Edits to a minibinder against a Nevskiaceae ATP-dependent zinc protease

The site on this ATP-dependent zinc protease from Nevskiaceae posed a problem of mixed chemistry. Its strands and loops set charged side chains beside aromatic and aliphatic ones, so a helical binder had to cover nonpolar surface without stranding polar groups away from water.

Target, possibly a single domain of the protein: MVLPALGWREWVSLPGLGIRQIKAKVDTGARTSAIHAVRIERPSPKRVRFAVRPLQKSTEEIWCEAELIDERWVSDSGGHRELRPVIHTPLILGPHRWQIEVTLTARDNMLFRMLLGRTALEDRYVVDPAASFLMGKRK

Starting 64-residue binder: MRLTAAEVDRLNERYDYLENKNEEQGGISAEEQRELAAVTDTLEAAMAELGLGSKEELAAWYHR

Here is the predicted structure of the unmutated complex.
Amino acid sequence: MVLPALGWREWVSLPGLGIRQIKAKVDTGARTSAIHAVRIERPSPKRVRFAVRPLQKSTEEIWCEAELIDERWVSDSGGHRELRPVIHTPLILGPHRWQIEVTLTARDNMLFRMLLGRTALEDRYVVDPAASFLMGKRK
Amino acid sequence: MRLTAAEVDRLNERYDYLENKNEEQGGISAEEQRELAAVTDTLEAAMAELGLGSKEELAAWYHR
């Protein structure tokens, strides 16, 4: 069976978070997907509330709330550790919809607000490093 | 990684040019995709090394 190809970046939707479109970088070097949250709050031990700026040329912030599934220490390439909330949420990419595991990071990566890690992509896609937006254009 | 201020300016300019072309003109070539990906990686590595959160902060740091 031939897996469909993703470009090195894609538009995705996160309907459980109310995010209609967000540009995601495909990051096969990371195991778990990540969303950059400009603010993260814990209204209770089992809930996380966070703000995302999904469009890089807009200051609009979307507040999201989700069940806190886990907290996980994650190291960046510089060896710095961050304790990140973990959530599960549906992802829409092209014609496909499935649940992914996502960490929330306060660390600022202003070039992309979302990274798709191996657990989201494994057994689903191959990656074409010379293409963008193979699964669809901005909606 | 050691960049100069001029190199950062060129990388930022190429990033903005290619990104805008891709969004406004319906796509960029495979060669331009590879360039944009490489420019993105270089900028992100520099930002991470210096602890900076945007291309604009990176440029300001190099022009300080």

All structures and effects came from comparing computed models, and none was measured. Each candidate was made from, and judged against, the best design up to that point, called the incumbent.

(1) Q33D made the modelled interaction much stronger and was carried forward. The starting binder had no reliable pose. With the edit, Asp33 in helix 2 hydrogen-bonded to the target's Trp8 and Ser132, including the serine's backbone, and lay against Ala130 and Ala131. A short carboxylate accepts hydrogen bonds well and probably anchored the helix at these loops.

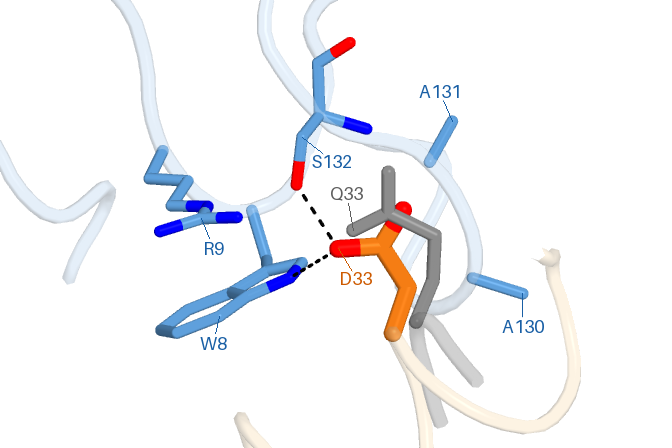
Q33D near target Trp8, Arg9 and Ser132, with the old side chain gray, the new one orange and target residues blue. In every panel, a dashed line is a polar contact in that particular model; the description keeps to bonds found in a majority of the models.

(2) A45T + S54W underperformed heavily in silico. Position 45 in helix 2 made no lasting contact in either form. Loop residue Ser54 had grazed the target's Asp108, whereas Trp54 rested on Gln56 and Leu111, and binder Met47 lost target Asn109. The bulky ring may have shifted the binder, although threonine's poorer fit to helices could also have mattered.

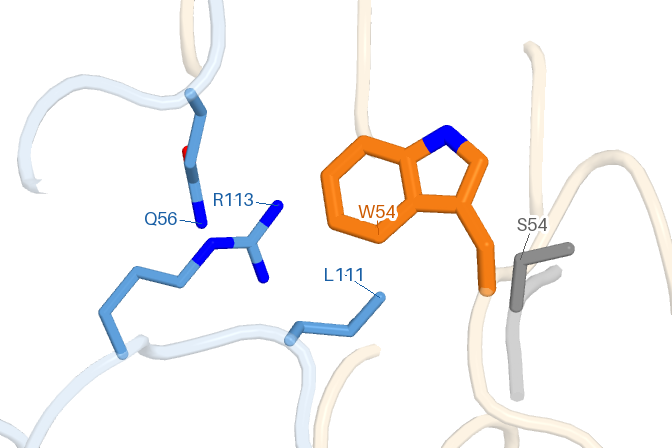
S54W with target Gln56, Leu111 and Arg113.

(3) E44L weakened the modelled interaction. Glu44 in helix 2 had formed a salt bridge with the target's Lys25, hydrogen-bonded to the Leu111 backbone and packed against Met110 and Leu111. Leucine offered only packing, on Lys25 and Leu111. The binder's Gly53 and Ser54 gained contact with target Met110, while its Leu43 and Met47 left Leu111. The new contacts apparently did not repay the losses.

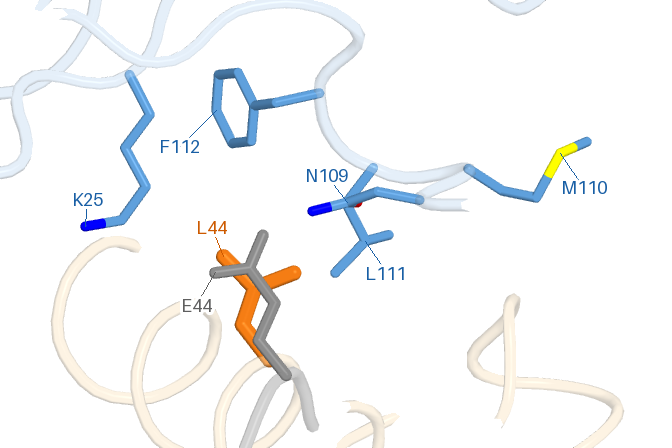
E44L among target Lys25, Met110, Leu111 and Phe112.

(4) N20D performed on a par with the incumbent in silico and was not kept. In helix 1, a hydrogen bond to the target's Lys57 became a salt bridge, while binder Met47 lost target Asn109. An ion pair may offer little over a neutral hydrogen bond when water competes for both partners.

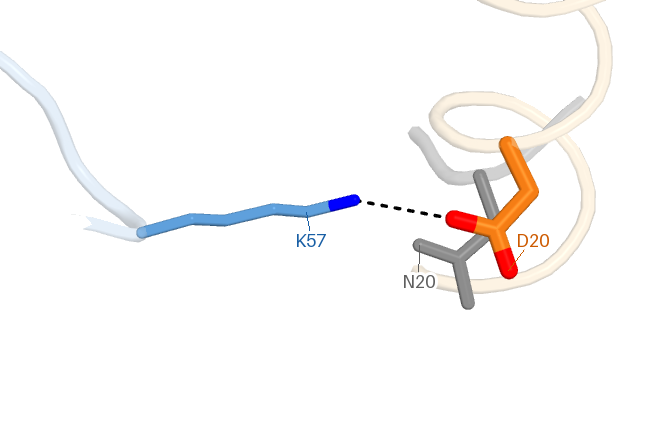
N20D beside target Lys57.

(5) E23Q + L52Y left the modelled interaction far weaker. Glu23 in helix 1 had formed a salt bridge with the target's Lys57, which neutral glutamine only brushed. Loop position 52 skimmed target Asp108 and Asn109 as either residue. Binder Gly26 also lost its backbone hydrogen bond to target Lys137, and Asp33 its packing on Ser132. The missing charge was a plausible cause, but was not tested alone.

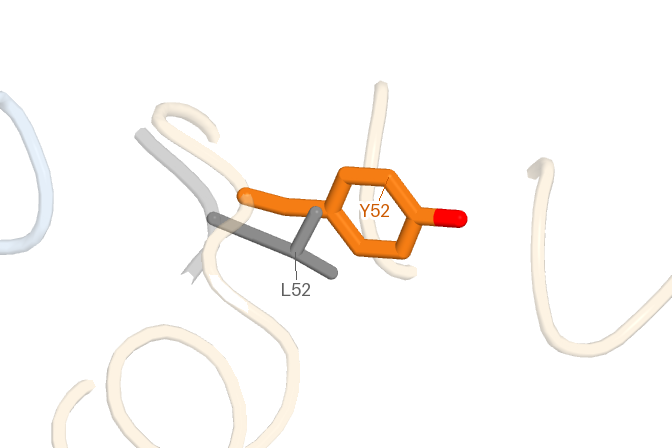
L52Y, with no target residue near enough to be drawn.

(6) M47E + K55M underperformed the incumbent in silico. Met47 in helix 2 had covered the target's Asn109, Met110 and Leu111, whereas glutamate reached only Met110. Position 55 in helix 3 stayed against Leu111. Binder Tyr15 gained a hydrogen bond to target Gln56, but Glu44 lost its bond to the Leu111 backbone. A carboxylate probably suited this nonpolar patch poorly, though either edit could have contributed.

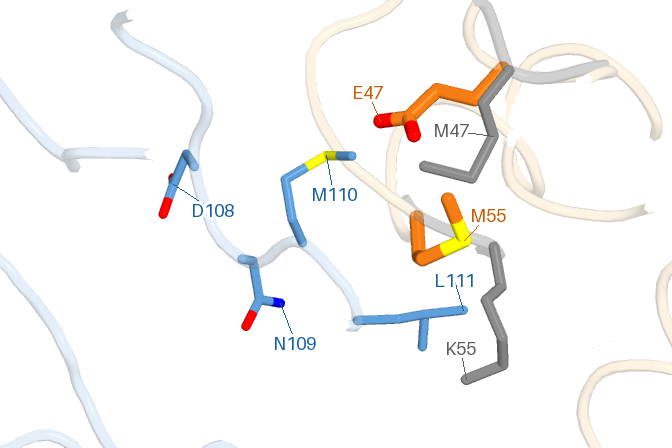
M47E + K55M near target Asn109, Met110 and Leu111.

(7) N20F gave a weaker modelled interaction. The binder's Asn20 had hydrogen-bonded to target Lys57, but phenylalanine found no steady partner, and binder Gly26 again lost target Lys137. Together with the tolerated aspartate, this suggested that the position favored a polar group able to engage the lysine.

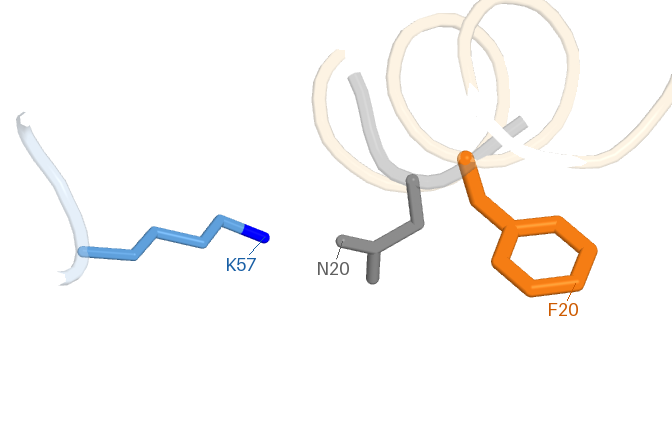
N20F beside target Lys57.

(8) I28Q + L52H fell short of the incumbent in silico. In a binder loop, Gln28 hydrogen-bonded to the target's Arg9, which isoleucine had only grazed, and binder Glu23 gained a salt bridge to target Lys23. His52 kept just a faint contact with target Asp108, and the bond from binder Gly26 to Lys137 disappeared. The added polar contacts did not secure a gain, and the cost could not be assigned to either edit.

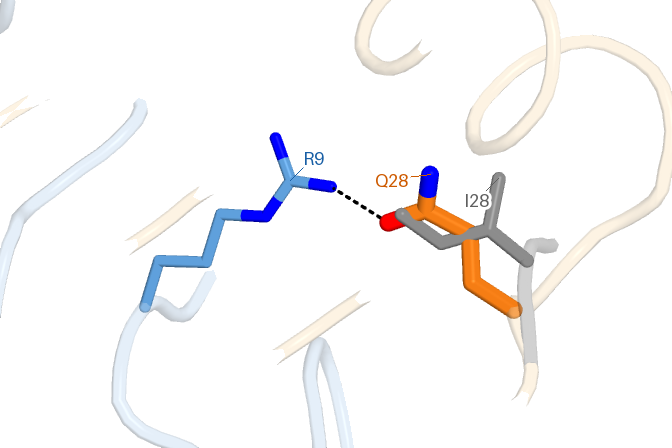
I28Q beside target Arg9.

(9) E19R + E44Y sharply weakened the modelled interaction. The binder no longer adopted a reliable pose. Its Glu19, in helix 1, had formed salt bridges with the target's Arg9 and Lys23, and its Glu44 had paired with Lys25. Both acids were now gone, and the arginine would have faced like charges. Repulsion and crowding by the tyrosine were both possible explanations.

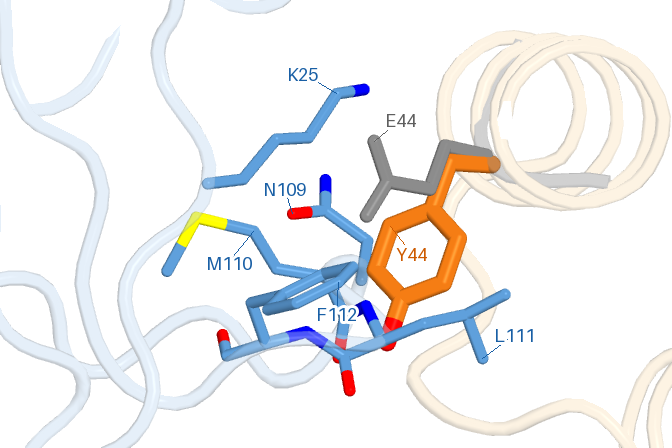
E44Y laid onto the incumbent's pose, near target Lys25, Met110, Leu111 and Phe112.

(10) N22F + E44L outperformed the incumbent in silico and replaced it. In helix 1, Asn22 had hydrogen-bonded to the target's Arg9, whereas Phe22 packed against Ser132 and Phe133. Leu44 again traded polar bonds for packing on target Lys25 and Leu111, and binder Met47 lost Asn109. Because E44L alone had been unfavorable in the same background, the gain probably depended on Phe22, whose ring could shield the target's aromatic side chain from water.

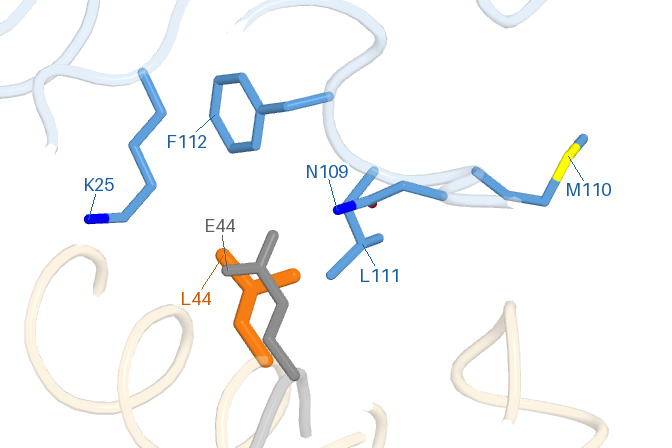
E44L with target Lys25, Met110, Leu111 and Phe112.

(11) E19D + A46G strengthened the modelled interaction, and both edits were carried forward. The binder's shorter Asp19 kept the salt bridge that glutamate had made to target Arg9. Position 46 in helix 2 had no stable target contact before or after. These contacts did not explain the gain, and neither edit was isolated.

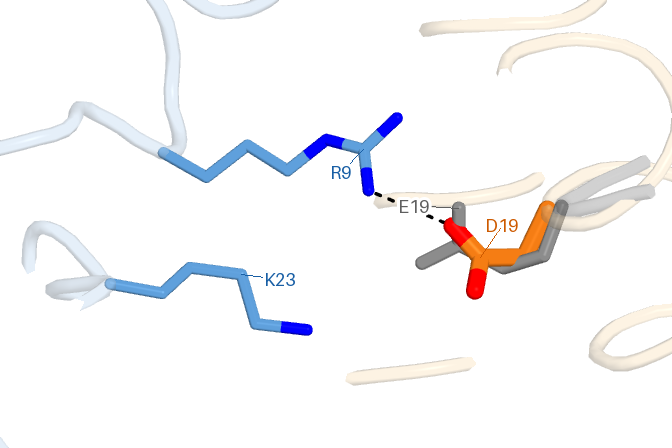
E19D near target Arg9 and Lys23.

(12) L52Y underperformed in silico. Like leucine, tyrosine at this binder loop position only skimmed the target's Asp108, so the contacts offered no explanation. Every candidate replacing Leu52 had fared worse, which hinted that leucine helped shape the binder's own loop.

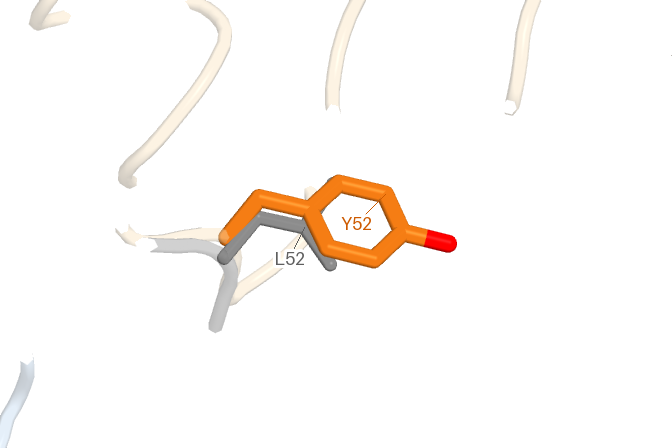
L52Y, with no target residue within drawing range.

(13) F22V + D33Q made the modelled interaction much weaker. No dependable pose remained. The edits removed the binder ring that had lain on target Ser132 and Phe133, together with the carboxylate bonded to Trp8 and Ser132. The starting design, also with Gln33, had likewise lacked a pose, so losing aspartate was the likelier cause, although the smaller valine may have added to it.

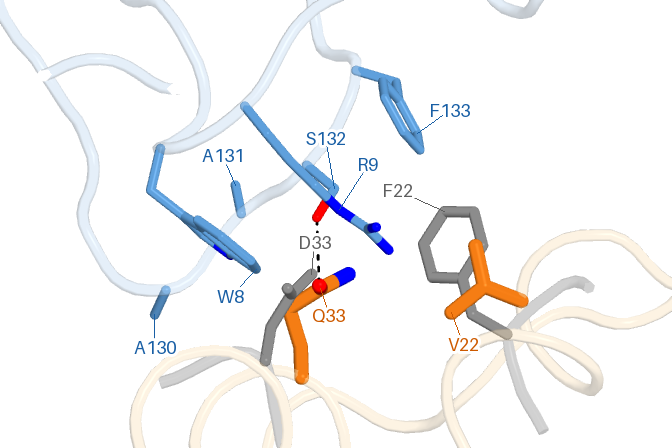
F22V + D33Q near target Trp8, Ala130, Ala131, Ser132 and Phe133.

(14) D19E + A37S left the modelled interaction essentially unchanged, and the incumbent stayed. Binder Glu19 formed salt bridges with both Arg9 and Lys23 of the target, where aspartate had reached only Arg9. Ser37 in helix 2 sat against target Trp8 as alanine had. Either both conservative edits were tolerated or their effects cancelled.

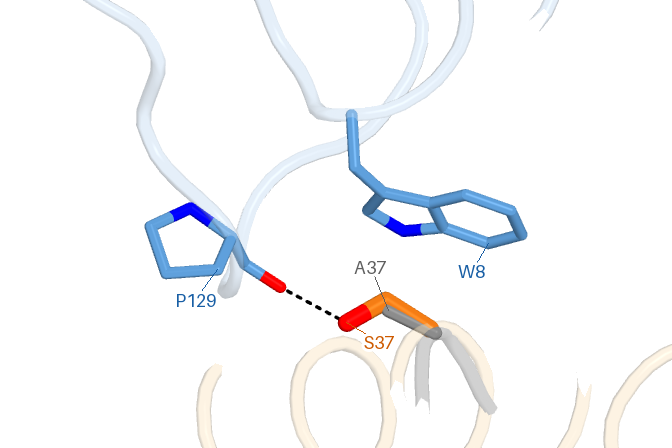
A37S beside target Trp8 and Pro129.

(15) A30I + A48K fell far behind the incumbent in silico. Both positions lay in helix 2, and position 30 only grazed the target's Ala130 either way. The backbone of Ala48 had hydrogen-bonded to target His80 and Arg107, but Lys48 lost those bonds and lay against Asp76 without a salt bridge. The long cationic chain may have prevented a close approach, though a cost from isoleucine was not excluded.

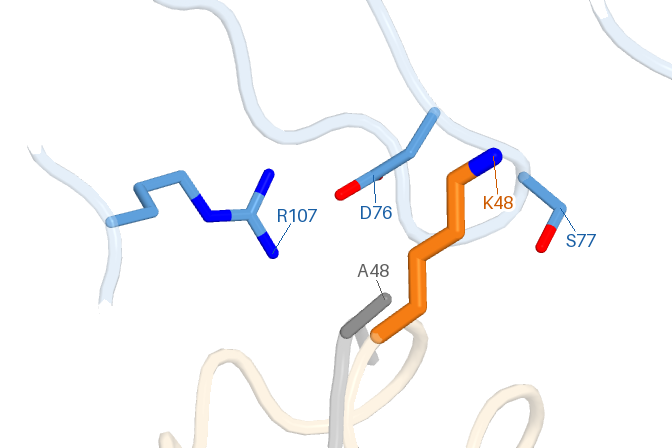
A48K near target Asp76, Ser77 and Arg107.

(16) With T40F, the modelled interaction became far weaker. Thr40 in helix 2 had nestled against the target's Trp8, Lys25 and Phe112, and the variant had no reliable pose. Despite the aromatic neighbors, the space was probably too tight for a phenyl ring.

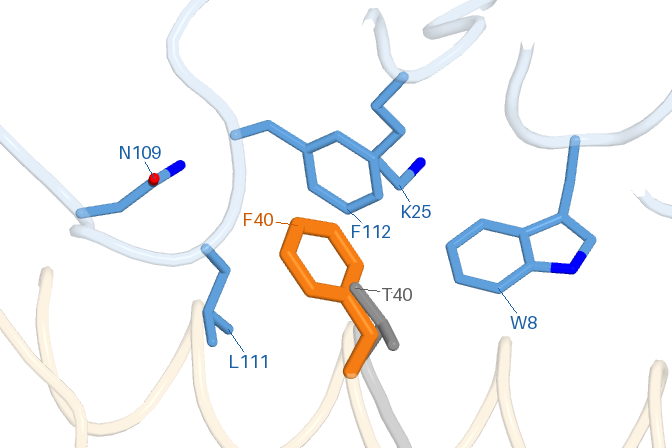
T40F among target Trp8, Lys25, Leu111 and Phe112.

The best design overall was candidate 11, carrying E19D + N22F + Q33D + E44L + A46G. It far outperformed the starting binder in silico, and its interface was predicted with confidence.

Final binder: MRLTAAEVDRLNERYDYLDNKFEEQGGISAEEDRELAAVTDTLLAGMAELGLGSKEELAAWYHR

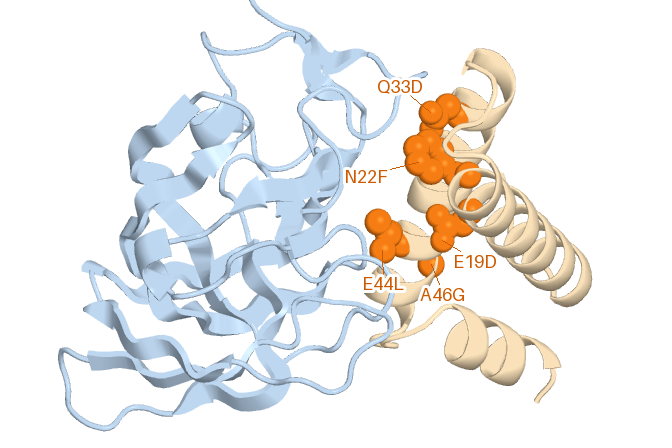
The final complex, with the target pale blue, the binder pale orange and side chains differing from the start as orange spheres.

The predictions favored a binder whose helix 2 carried most of the interface. The clearest preferences were for aspartate at binder position 33, bonded to target Trp8 and Ser132, and a compact residue such as threonine at 40. Binder Leu36 and Ala37 also packed on Trp8, and an aromatic ring at 22 appeared to suit target Phe133. Acids at binder positions 19, 23 and 41 paired with target Arg9, Lys57 and Lys25, respectively.

At the other end of the site, the binder's Tyr15, Leu44, Met47 and Lys55 gathered around target Leu111, while Gly53 and Ser54 held Met110 and the Ala48 backbone bonded to His80 and Arg107. Leu44 was carried along rather than shown to help, since on its own it underperformed glutamate.

The models argued against phenylalanine at binder positions 20 and 40 and tyrosine at 52. Less certainly, because the edits came in pairs, they disfavored losing the acid at 19 or 23, placing a charge at 47, and enlarging 48 or 54. Added contacts alone did not ensure stronger predicted binding.